Side-chain changes in a nanobody against a fungal AB hydrolase

The starting design was a 126-residue nanobody (VHH), modelled against a patch of helices and loops on an AB hydrolase-1 domain-containing protein from Hypocreomycetidae. All structures and binding outcomes here were computed, and none was measured.

Target sequence: MAGFNALLLITGAWHVHDHYYKLIHELESHGIKVICERLPTNNNAVPPNKTIQDDIDFIKGLPSKEVAAGTHFTVIAHSWGGMLASAALASFAVSPESKEGGVTDMIFVAAFVPSENDSLTGLFGGKLPPALVPQSDGTLVPTDPIQLFYHDLPEEEAQWAKSTTVAHGTDVQCAPINCQKVAWRVVPLSYTICEEDQGLLSFLQEGMIEKVEEQGVIVQKYRLPSSHSPFLSIPQKLASIVLEIANSR

Starting nanobody: EVQLVESGGGLVQPGGSLRLSCAASGRTFGIAAMAWYRQAPGKGRELVAGIMNDGDTIYADSVKGRFTISRDNAKNTLYLQMNSLRPEDTAVYYCVAYVNEDGSDFLSFGKVTEYWGQGTLVTVSS

Modelled complex:
Amino acid sequence: MAGFNALLLITGAWHVHDHYYKLIHELESHGIKVICERLPTNNNAVPPNKTIQDDIDFIKGLPSKEVAAGTHFTVIAHSWGGMLASAALASFAVSPESKEGGVTDMIFVAAFVPSENDSLTGLFGGKLPPALVPQSDGTLVPTDPIQLFYHDLPEEEAQWAKSTTVAHGTDVQCAPINCQKVAWRVVPLSYTICEEDQGLLSFLQEGMIEKVEEQGVIVQKYRLPSSHSPFLSIPQKLASIVLEIANSR
Amino acid sequence: EVQLVESGGGLVQPGGSLRLSCAASGRTFGIAAMAWYRQAPGKGRELVAGIMNDGDTIYADSVKGRFTISRDNAKNTLYLQMNSLRPEDTAVYYCVAYVNEDGSDFLSFGKVTEYWGQGTLVTVSS
Repeated sequence: MAGFNALLLITGAWHVHDHYYKLIHELESHGIKVICERLPTNNNAVPPNKTIQDDIDFIKGLPSKEVAAGTHFTVIAHSWGGMLASAALASFAVSPESKEGGVTDMIFVAAFVPSENDSLTGLFGGKLPPALVPQSDGTLVPTDPIQLFYHDLPEEEAQWAKSTTVAHGTDVQCAPINCQKVAWRVVPLSYTICEEDQGLLSFLQEGMIEKVEEQGVIVQKYRLPSSHSPFLSIPQKLASIVLEIANSR
Repeated sequence: EVQLVESGGGLVQPGGSLRLSCAASGRTFGIAAMAWYRQAPGKGRELVAGIMNDGDTIYADSVKGRFTISRDNAKNTLYLQMNSLRPEDTAVYYCVAYVNEDGSDFLSFGKVTEYWGQGTLVTVSS
């Protein structure tokens, strides 16, 4: 029994399952189980009441039952989800030939790629990005979500995506992951570069990949002509990349 | 406003070398990163190499080991040393500067203005 049995989709900050509905539908139409749950820090609480560790623990818990039963996972991590996949999944690494369950692949989509003690802010010189504005209630708010995340969607859909975003805490993005080993050192990594991303510029995506490759890790690269949100704008093309990677094991 | 002027392009044989220069002028404070892109006929623009203010560099896989990006901060000049040139390196090469709207000197998530030069043609043929 070789090959992947399920997909785990880890959302970005401010985003919930409903944002990914087109990608999930496309993947499920190919007979693939997709696990995509709301992260604790995306619970829409004001003031925020969950931490990066709550997210990390949650991600570790999601596959554990299926892993114990021998399931192989491909993990898709979008944006901030790359912090979590990196922090949580090293101990789940398994070869595709193994009868033991675990994670055989990670697919980062416009995602952050941390080292073991990084916070998201630490990737950018220890400062909050100018486009993200901390509020007195503890939330962190993007200045222009449509430009940053959804500029390649029809206006009505972009407004829906914006209105569907949830509160997320400033402290979460400033907190380091502090793990023993990031998963991309031991789990094969593919990176989908979103070439028209107006939030996480393709130049920054390329730079994070280069830092990983300088450490001797091979990153398989794919490119999409999309905003930060190909799961909404070109979901069939993103699904094709995911299926190609998952089926190649 | 940042103005970028490229120079150093030309015709060169396979295996040869060229050095491109890009002089930045105008409001050069707040430049967070600079890069070289190229565009072959009928193709999209692709990143060739980039350099951040902290000195970190990135290179496209196709040019690693052959091209070197550098900058002279005193002259606000970006360079691309191109060695072991191949016919597939034939393209118009563009200099790009990334400027944060708030004047920050580091590149991060968010709004950035891209300034592009006019380009310089590099032709690699025998």

Numbering runs sequentially along each chain and follows no antibody scheme. The nanobody surrounded target F203 with A33 and A35 from CDR1, framework L47, M52 and I58 from CDR2, and Y98 and L107 from CDR3. Its own F109, also in CDR3, reached into a pocket lined by target P129, L132, L148, F149, G199 and L200, while the adjacent G110 made a backbone hydrogen bond to target G199. At the polar edge, binder D56 formed a salt bridge with target K211, binder D61 with target K221, and binder K64 with target E210 and E213.

Every substitution below is in the nanobody. Each mutant was built from and compared with the working design, meaning the best sequence up to that point.

1. L107I + S108Y was predicted to bind much worse. In CDR3, L107 had rested against target F203 and L204, whereas isoleucine met L201 instead. Tyrosine at 108 kept the serine's contacts with target F124 and P129 and added K127 and L128, but binder F109 lost target L148. Either the loss of contact with F203 or the extra bulk beside F109 could have been responsible. The starting sequence remained the working design.

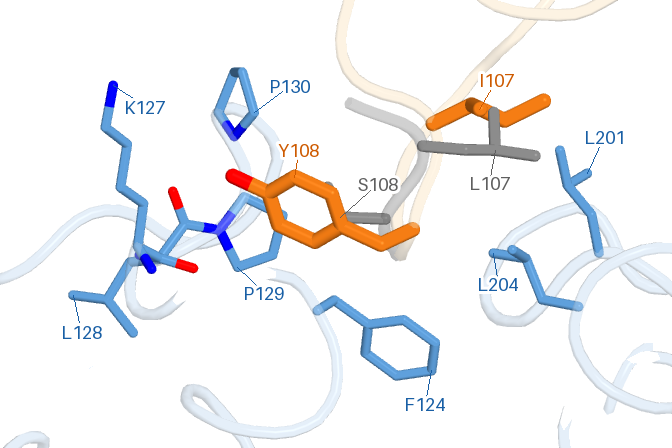
L107I and S108Y near target F124, P129, L201 and L204, with old side chains in gray, new ones in orange and target residues in blue. Each close-up shows one of several predicted models, with close polar atoms joined by dashes; the text counts only contacts that most of the models share.

2. M34W + F109L had lower predicted affinity and was dropped. Position 34 in CDR1 only grazed target F203 with either side chain. Leucine at 109 touched target F112, F124 and P129, giving up the phenylalanine's contacts with L132, L148, F149, G199 and L200. Binder Y98 gained target L201, and binder S108 lost target F124. Poorer filling of the pocket is the likelier cause, although the tryptophan was not tested separately.

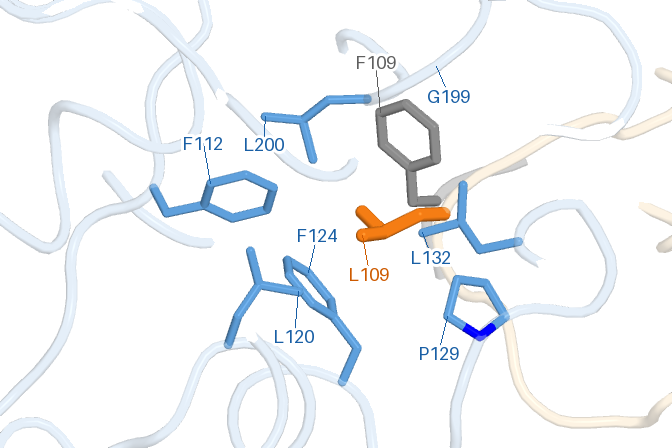
F109L among target F112, F124, P129, L132 and L200.

3. D102E + L107V was expected to be a much weaker binder and was not kept. In CDR3, D102 had lain against target P130, and L107 against target F203 and L204. The mutant could not be placed reliably, so its contacts are unknown. Valine, like the earlier isoleucine, branches close to the backbone and may lack leucine's reach, but the longer acid at 102 could also have mattered.

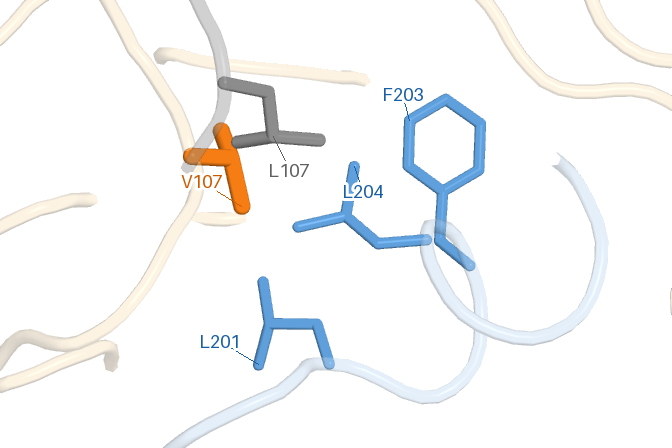
L107V beside target L201, F203 and L204.

4. With G50M + G110Y, predicted affinity fell sharply, and both glycines stayed. G50 in CDR2 had been just within reach of target F203, and G110 had supplied the backbone hydrogen bond to target G199. No dependable binding orientation emerged for the mutant. Glycine fits tight spaces and allows unusual backbone angles, so a large side chain at either site may have crowded the interface or reshaped a loop.

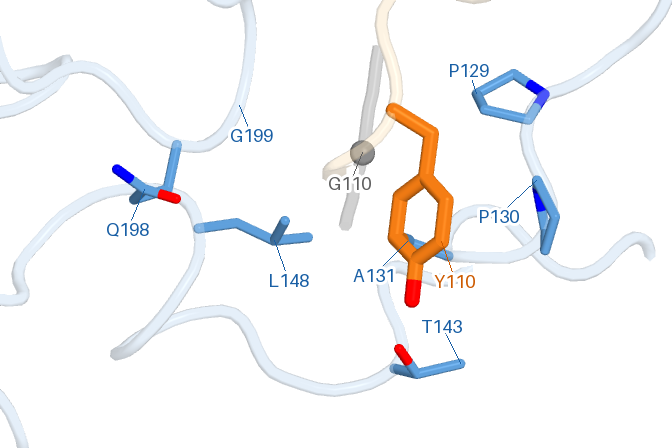
G110Y near target P129, A131, L148 and G199.

5. The CDR2 pair M52L + I58V was predicted to bind more weakly and was set aside. Leucine at 52 still touched target F203, and valine at 58 still met target F203, E206 and G207. Farther away, binder L107 gained target L201, and binder F109 exchanged target L148 for F112. These contacts do not clearly explain the decline.

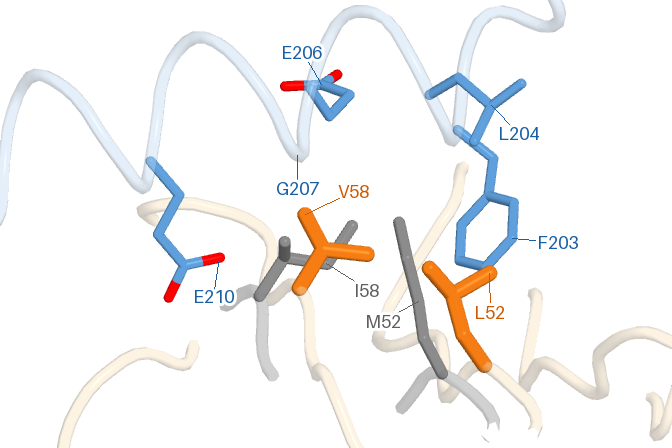
M52L and I58V along target F203, E206 and G207.

6. F106L + F109S was expected to reduce affinity greatly and was discarded. F106 in CDR3 had leaned on target F124 and K127, while F109 had occupied the hydrophobic pocket. The mutant's placement was too uncertain to assign contacts. A small polar serine would probably leave that pocket largely empty, though the change at 106 may have contributed.

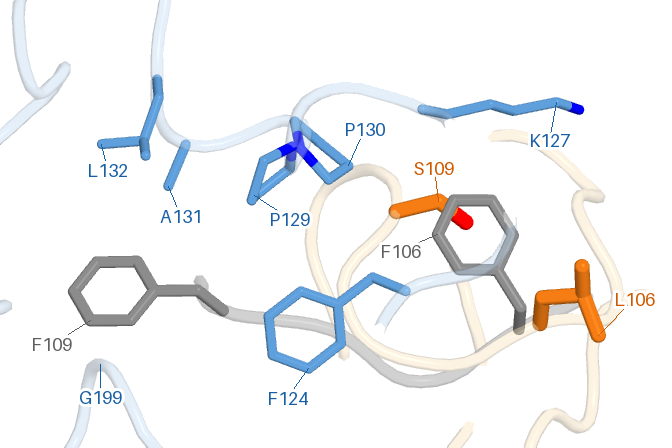
F106L and F109S overlaid on the working design's pose, near target F124, K127, P129 and L132.

7. For D56R + V112I, predicted affinity was much lower, leaving the working design unchanged. D56 in CDR2 had paired with target K211, but arginine found no consistent partner. Position 112 in CDR3 touched target L201 as either valine or isoleucine. A like-charge approach between binder K64 and target K221 also disappeared. The charge reversal is the more plausible culprit, since it replaced a lysine's acidic partner with another positive group.

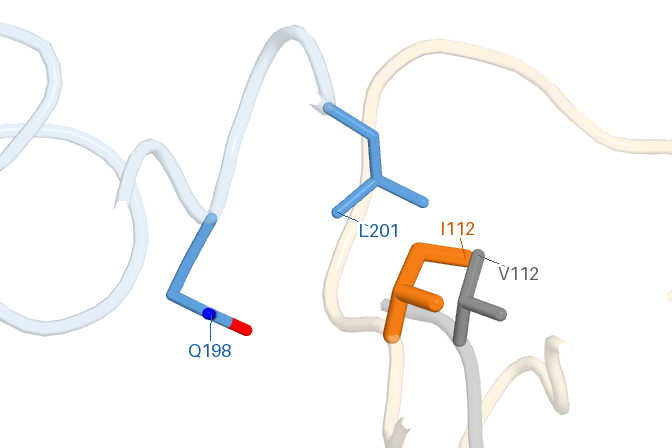
V112I next to target Q198 and L201.

8. F109Y + G110H was predicted to bind far more weakly and was rejected. The original pair had provided the pocket contacts and the backbone bond to target G199, and the mutant gave no trustworthy model of the complex. Tyrosine would bring a hydroxyl into a mostly nonpolar site, and histidine would remove glycine's flexibility. Either might have disturbed this part of CDR3.

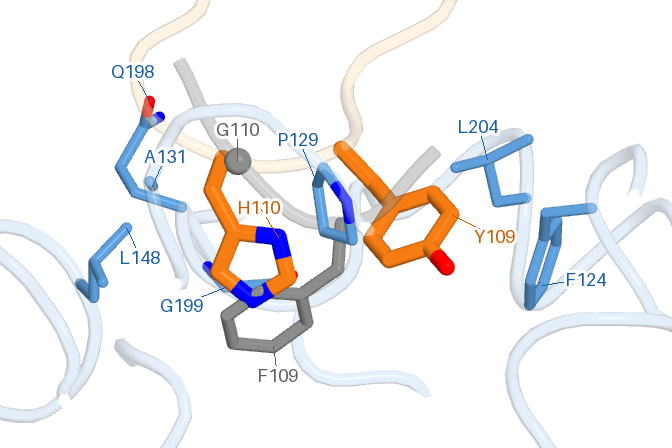
F109Y and G110H near target F124, P129, L148 and G199.

9. I58L + F106S was predicted to bind better and became the working design. Leucine at 58 kept target F203 and E206 and reached E210 in place of G207, farther along the same helix. Serine at 106 gave up the ring's contacts with target F124 and K127 and formed no stable replacement. Leucine may fit the helix better, but the two effects cannot be separated. An aromatic residue at 106 was evidently dispensable.

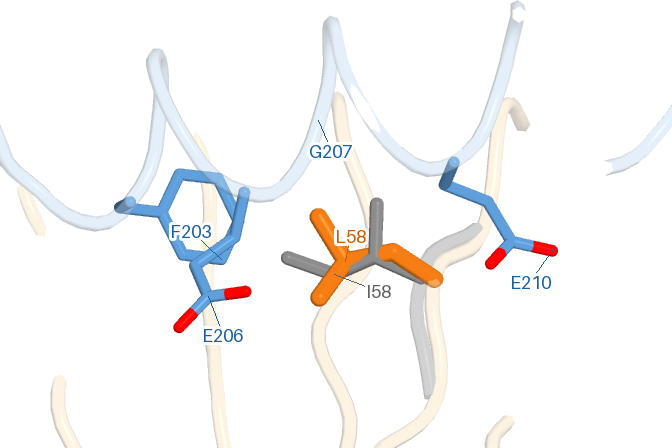
I58L beside target F203, E206, G207 and E210.

10. Y98V + F109R gave much lower predicted affinity and was not carried forward. Y98 had helped enclose target F203, and F109 had filled the neighboring pocket, so both hydrophobic centers lost a ring together. The new contacts could not be established. Burying arginine's charge would probably be costly, and valine may have been too short to replace the tyrosine.

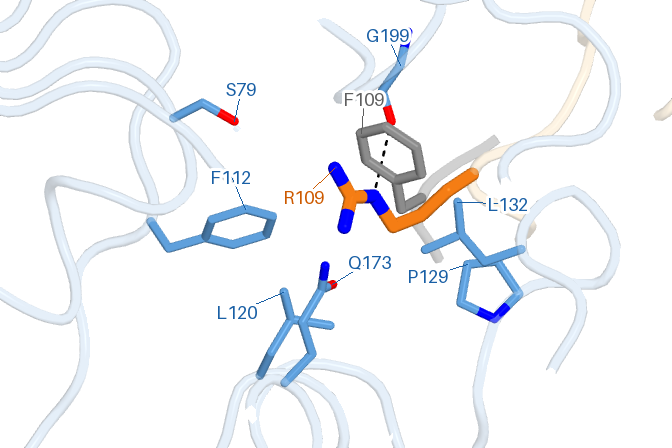
F109R among target F112, L120, P129, L132 and G199.

11. M52Y + S106V was expected to enhance affinity, and both joined I58L in the working design. Methionine at 52 had touched target F203. Tyrosine kept that contact, added target L204 and hydrogen-bonded to the F203 backbone. Valine at 106 brushed target F124 and G125, where serine had no steady partner. A backbone hydrogen bond between binder K111 and target Q198 was lost. The tyrosine's broader contact is an appealing explanation, but valine may share the credit.

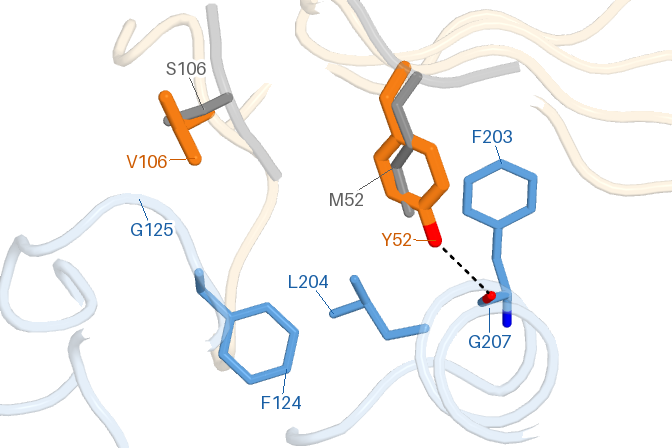
M52Y and S106V with target F203, L204, F124 and G125.

12. L58P alone was predicted to bind much worse, so leucine stayed. It had lain across target F203, E206 and E210, whereas the proline mutant had no reliable docked position. Proline has less reach, restricts the backbone and lacks an amide hydrogen, so it may have both removed helix contacts and distorted the end of CDR2.

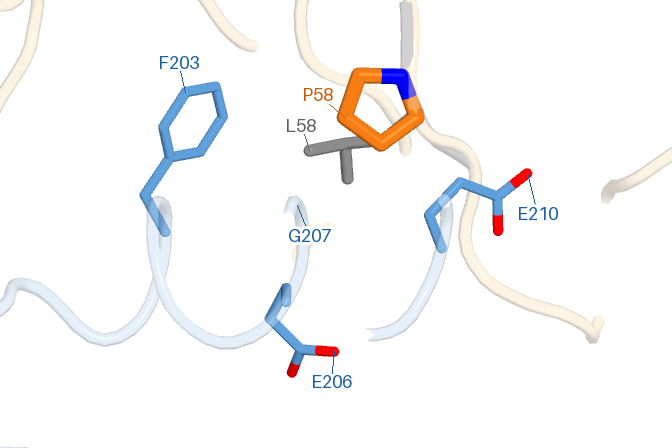
L58P overlaid on the working design's pose, beside target F203, E206 and E210.

13. Y52E + L58I was expected to be a far weaker binder and was dropped. Glutamate still touched target F203 but lost the tyrosine's hydrogen bond and its contact with target L204. Isoleucine at 58 returned from target E210 to G207, and binder L47 lost target F203. Putting an acid against F203, on a helix already carrying E206 and E210, was probably unfavorable, although the reversion at 58 may have added to the cost.

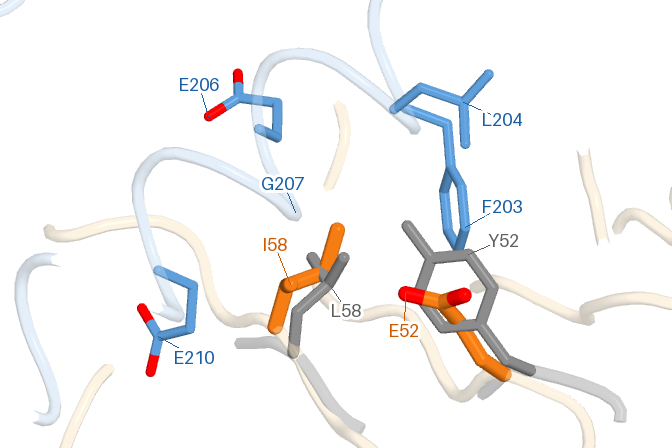
Y52E and L58I along target F203, L204, E206, G207 and E210.

14. T57Y + S108V lowered predicted affinity substantially and was not kept. T57 in CDR2 had skimmed target E210 and E214, while tyrosine made no lasting contact. Valine at 108 kept target F124 and added F112 and P129. Binder F109 also gained target F112, but binder K64 lost its salt bridge to target E213. As with S108Y, a larger residue at 108 added contacts within a poorer mutant, though neither case isolated that position.

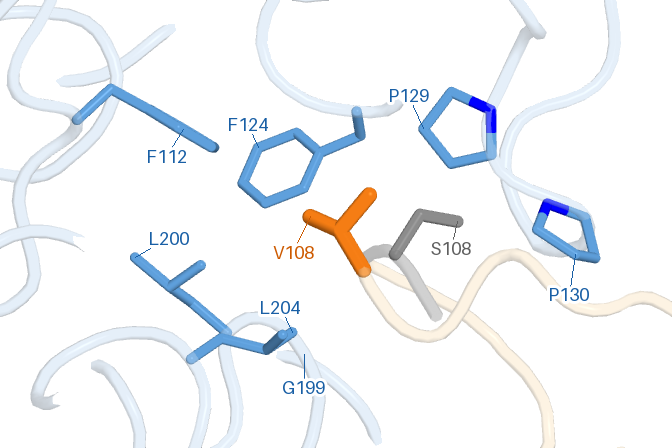
S108V near target F112, F124 and P129.

15. Y98L + F109I was predicted to bind worse, and both aromatics stayed. Leucine at 98 kept target F203 but lost L201. Isoleucine at 109 held target P129 and G199 and picked up F112 and F124, while losing L132, L148, F149 and L200. Binder Y52 also lost its hydrogen bond, and binder S108 its contact with target F124. The resemblance to F109L suggests that aliphatic side chains cannot span this pocket as phenylalanine does.

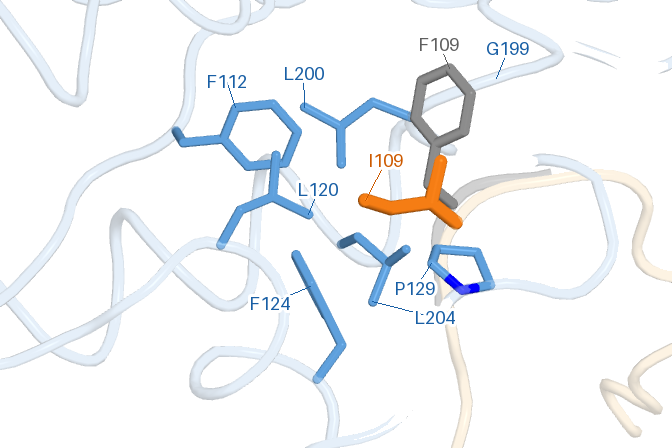
F109I among target F112, F124, P129, G199 and L200.

16. K111G alone was predicted to bind more tightly and entered the working design. The CDR3 lysine had only glancing contacts with target Q147, L148 and Q198, and glycine lightly touched target A131. Binder F109 gained target F112, while binder Y52 lost its hydrogen bond to target F203 and binder S108 lost target F124. Glycine may have let the loop seat F109 more favorably. The Y52 hydrogen bond was apparently not essential.

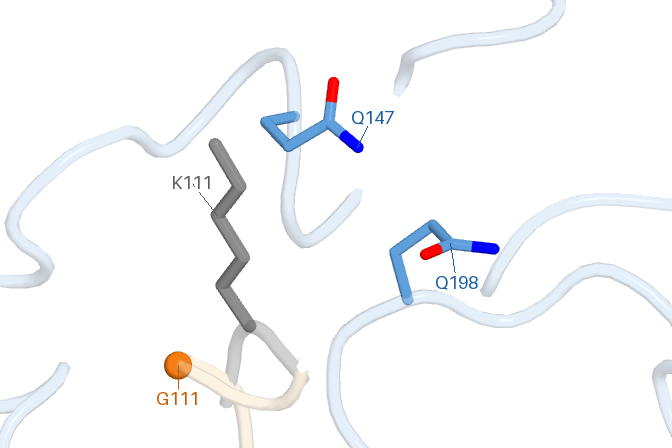
K111G near target Q147 and Q198.

The best design overall carried M52Y + I58L + F106V + K111G relative to the start. Its predicted affinity was much higher than the starting nanobody's, and its interface was modelled with confidence.

Final nanobody: EVQLVESGGGLVQPGGSLRLSCAASGRTFGIAAMAWYRQAPGKGRELVAGIYNDGDTLYADSVKGRFTISRDNAKNTLYLQMNSLRPEDTAVYYCVAYVNEDGSDVLSFGGVTEYWGQGTLVTVSS

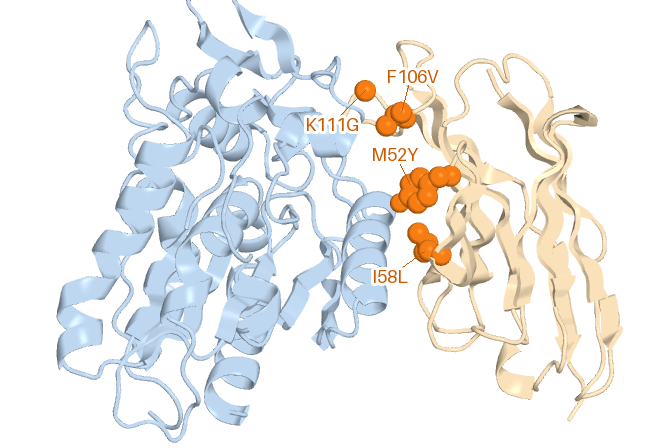
The whole final complex, with the target in pale blue, the nanobody in pale orange and the changes M52Y, I58L, F106V and K111G as orange spheres.

The predictions favor a binder that covers two hydrophobic sites on this target. One is target F203, enclosed by small alanines at binder positions 33 and 35, leucines at 47, 58 and 107, and tyrosines at 52 and 98. The other is the pocket around target P129, L132, L148, F149 and L200, best served by phenylalanine at binder 109. Every mutant with leucine, isoleucine, serine, tyrosine or arginine there was predicted to bind worse, though each also carried a second substitution.

Around those sites, the models favor glycine at binder 110 and 111, with the backbone of 110 bonded to target G199, and complementary charges at binder D56, D61 and K64 facing target K211, K221 and E210. A modest side chain such as valine sufficed at binder 106. The clearest thing to avoid in the binder is proline at 58. Paired substitutions also argue, less directly, against an acid at 52, a positive charge at 56, beta-branching at 107, loss of the ring at 98, and added bulk at 50, 108 or 110.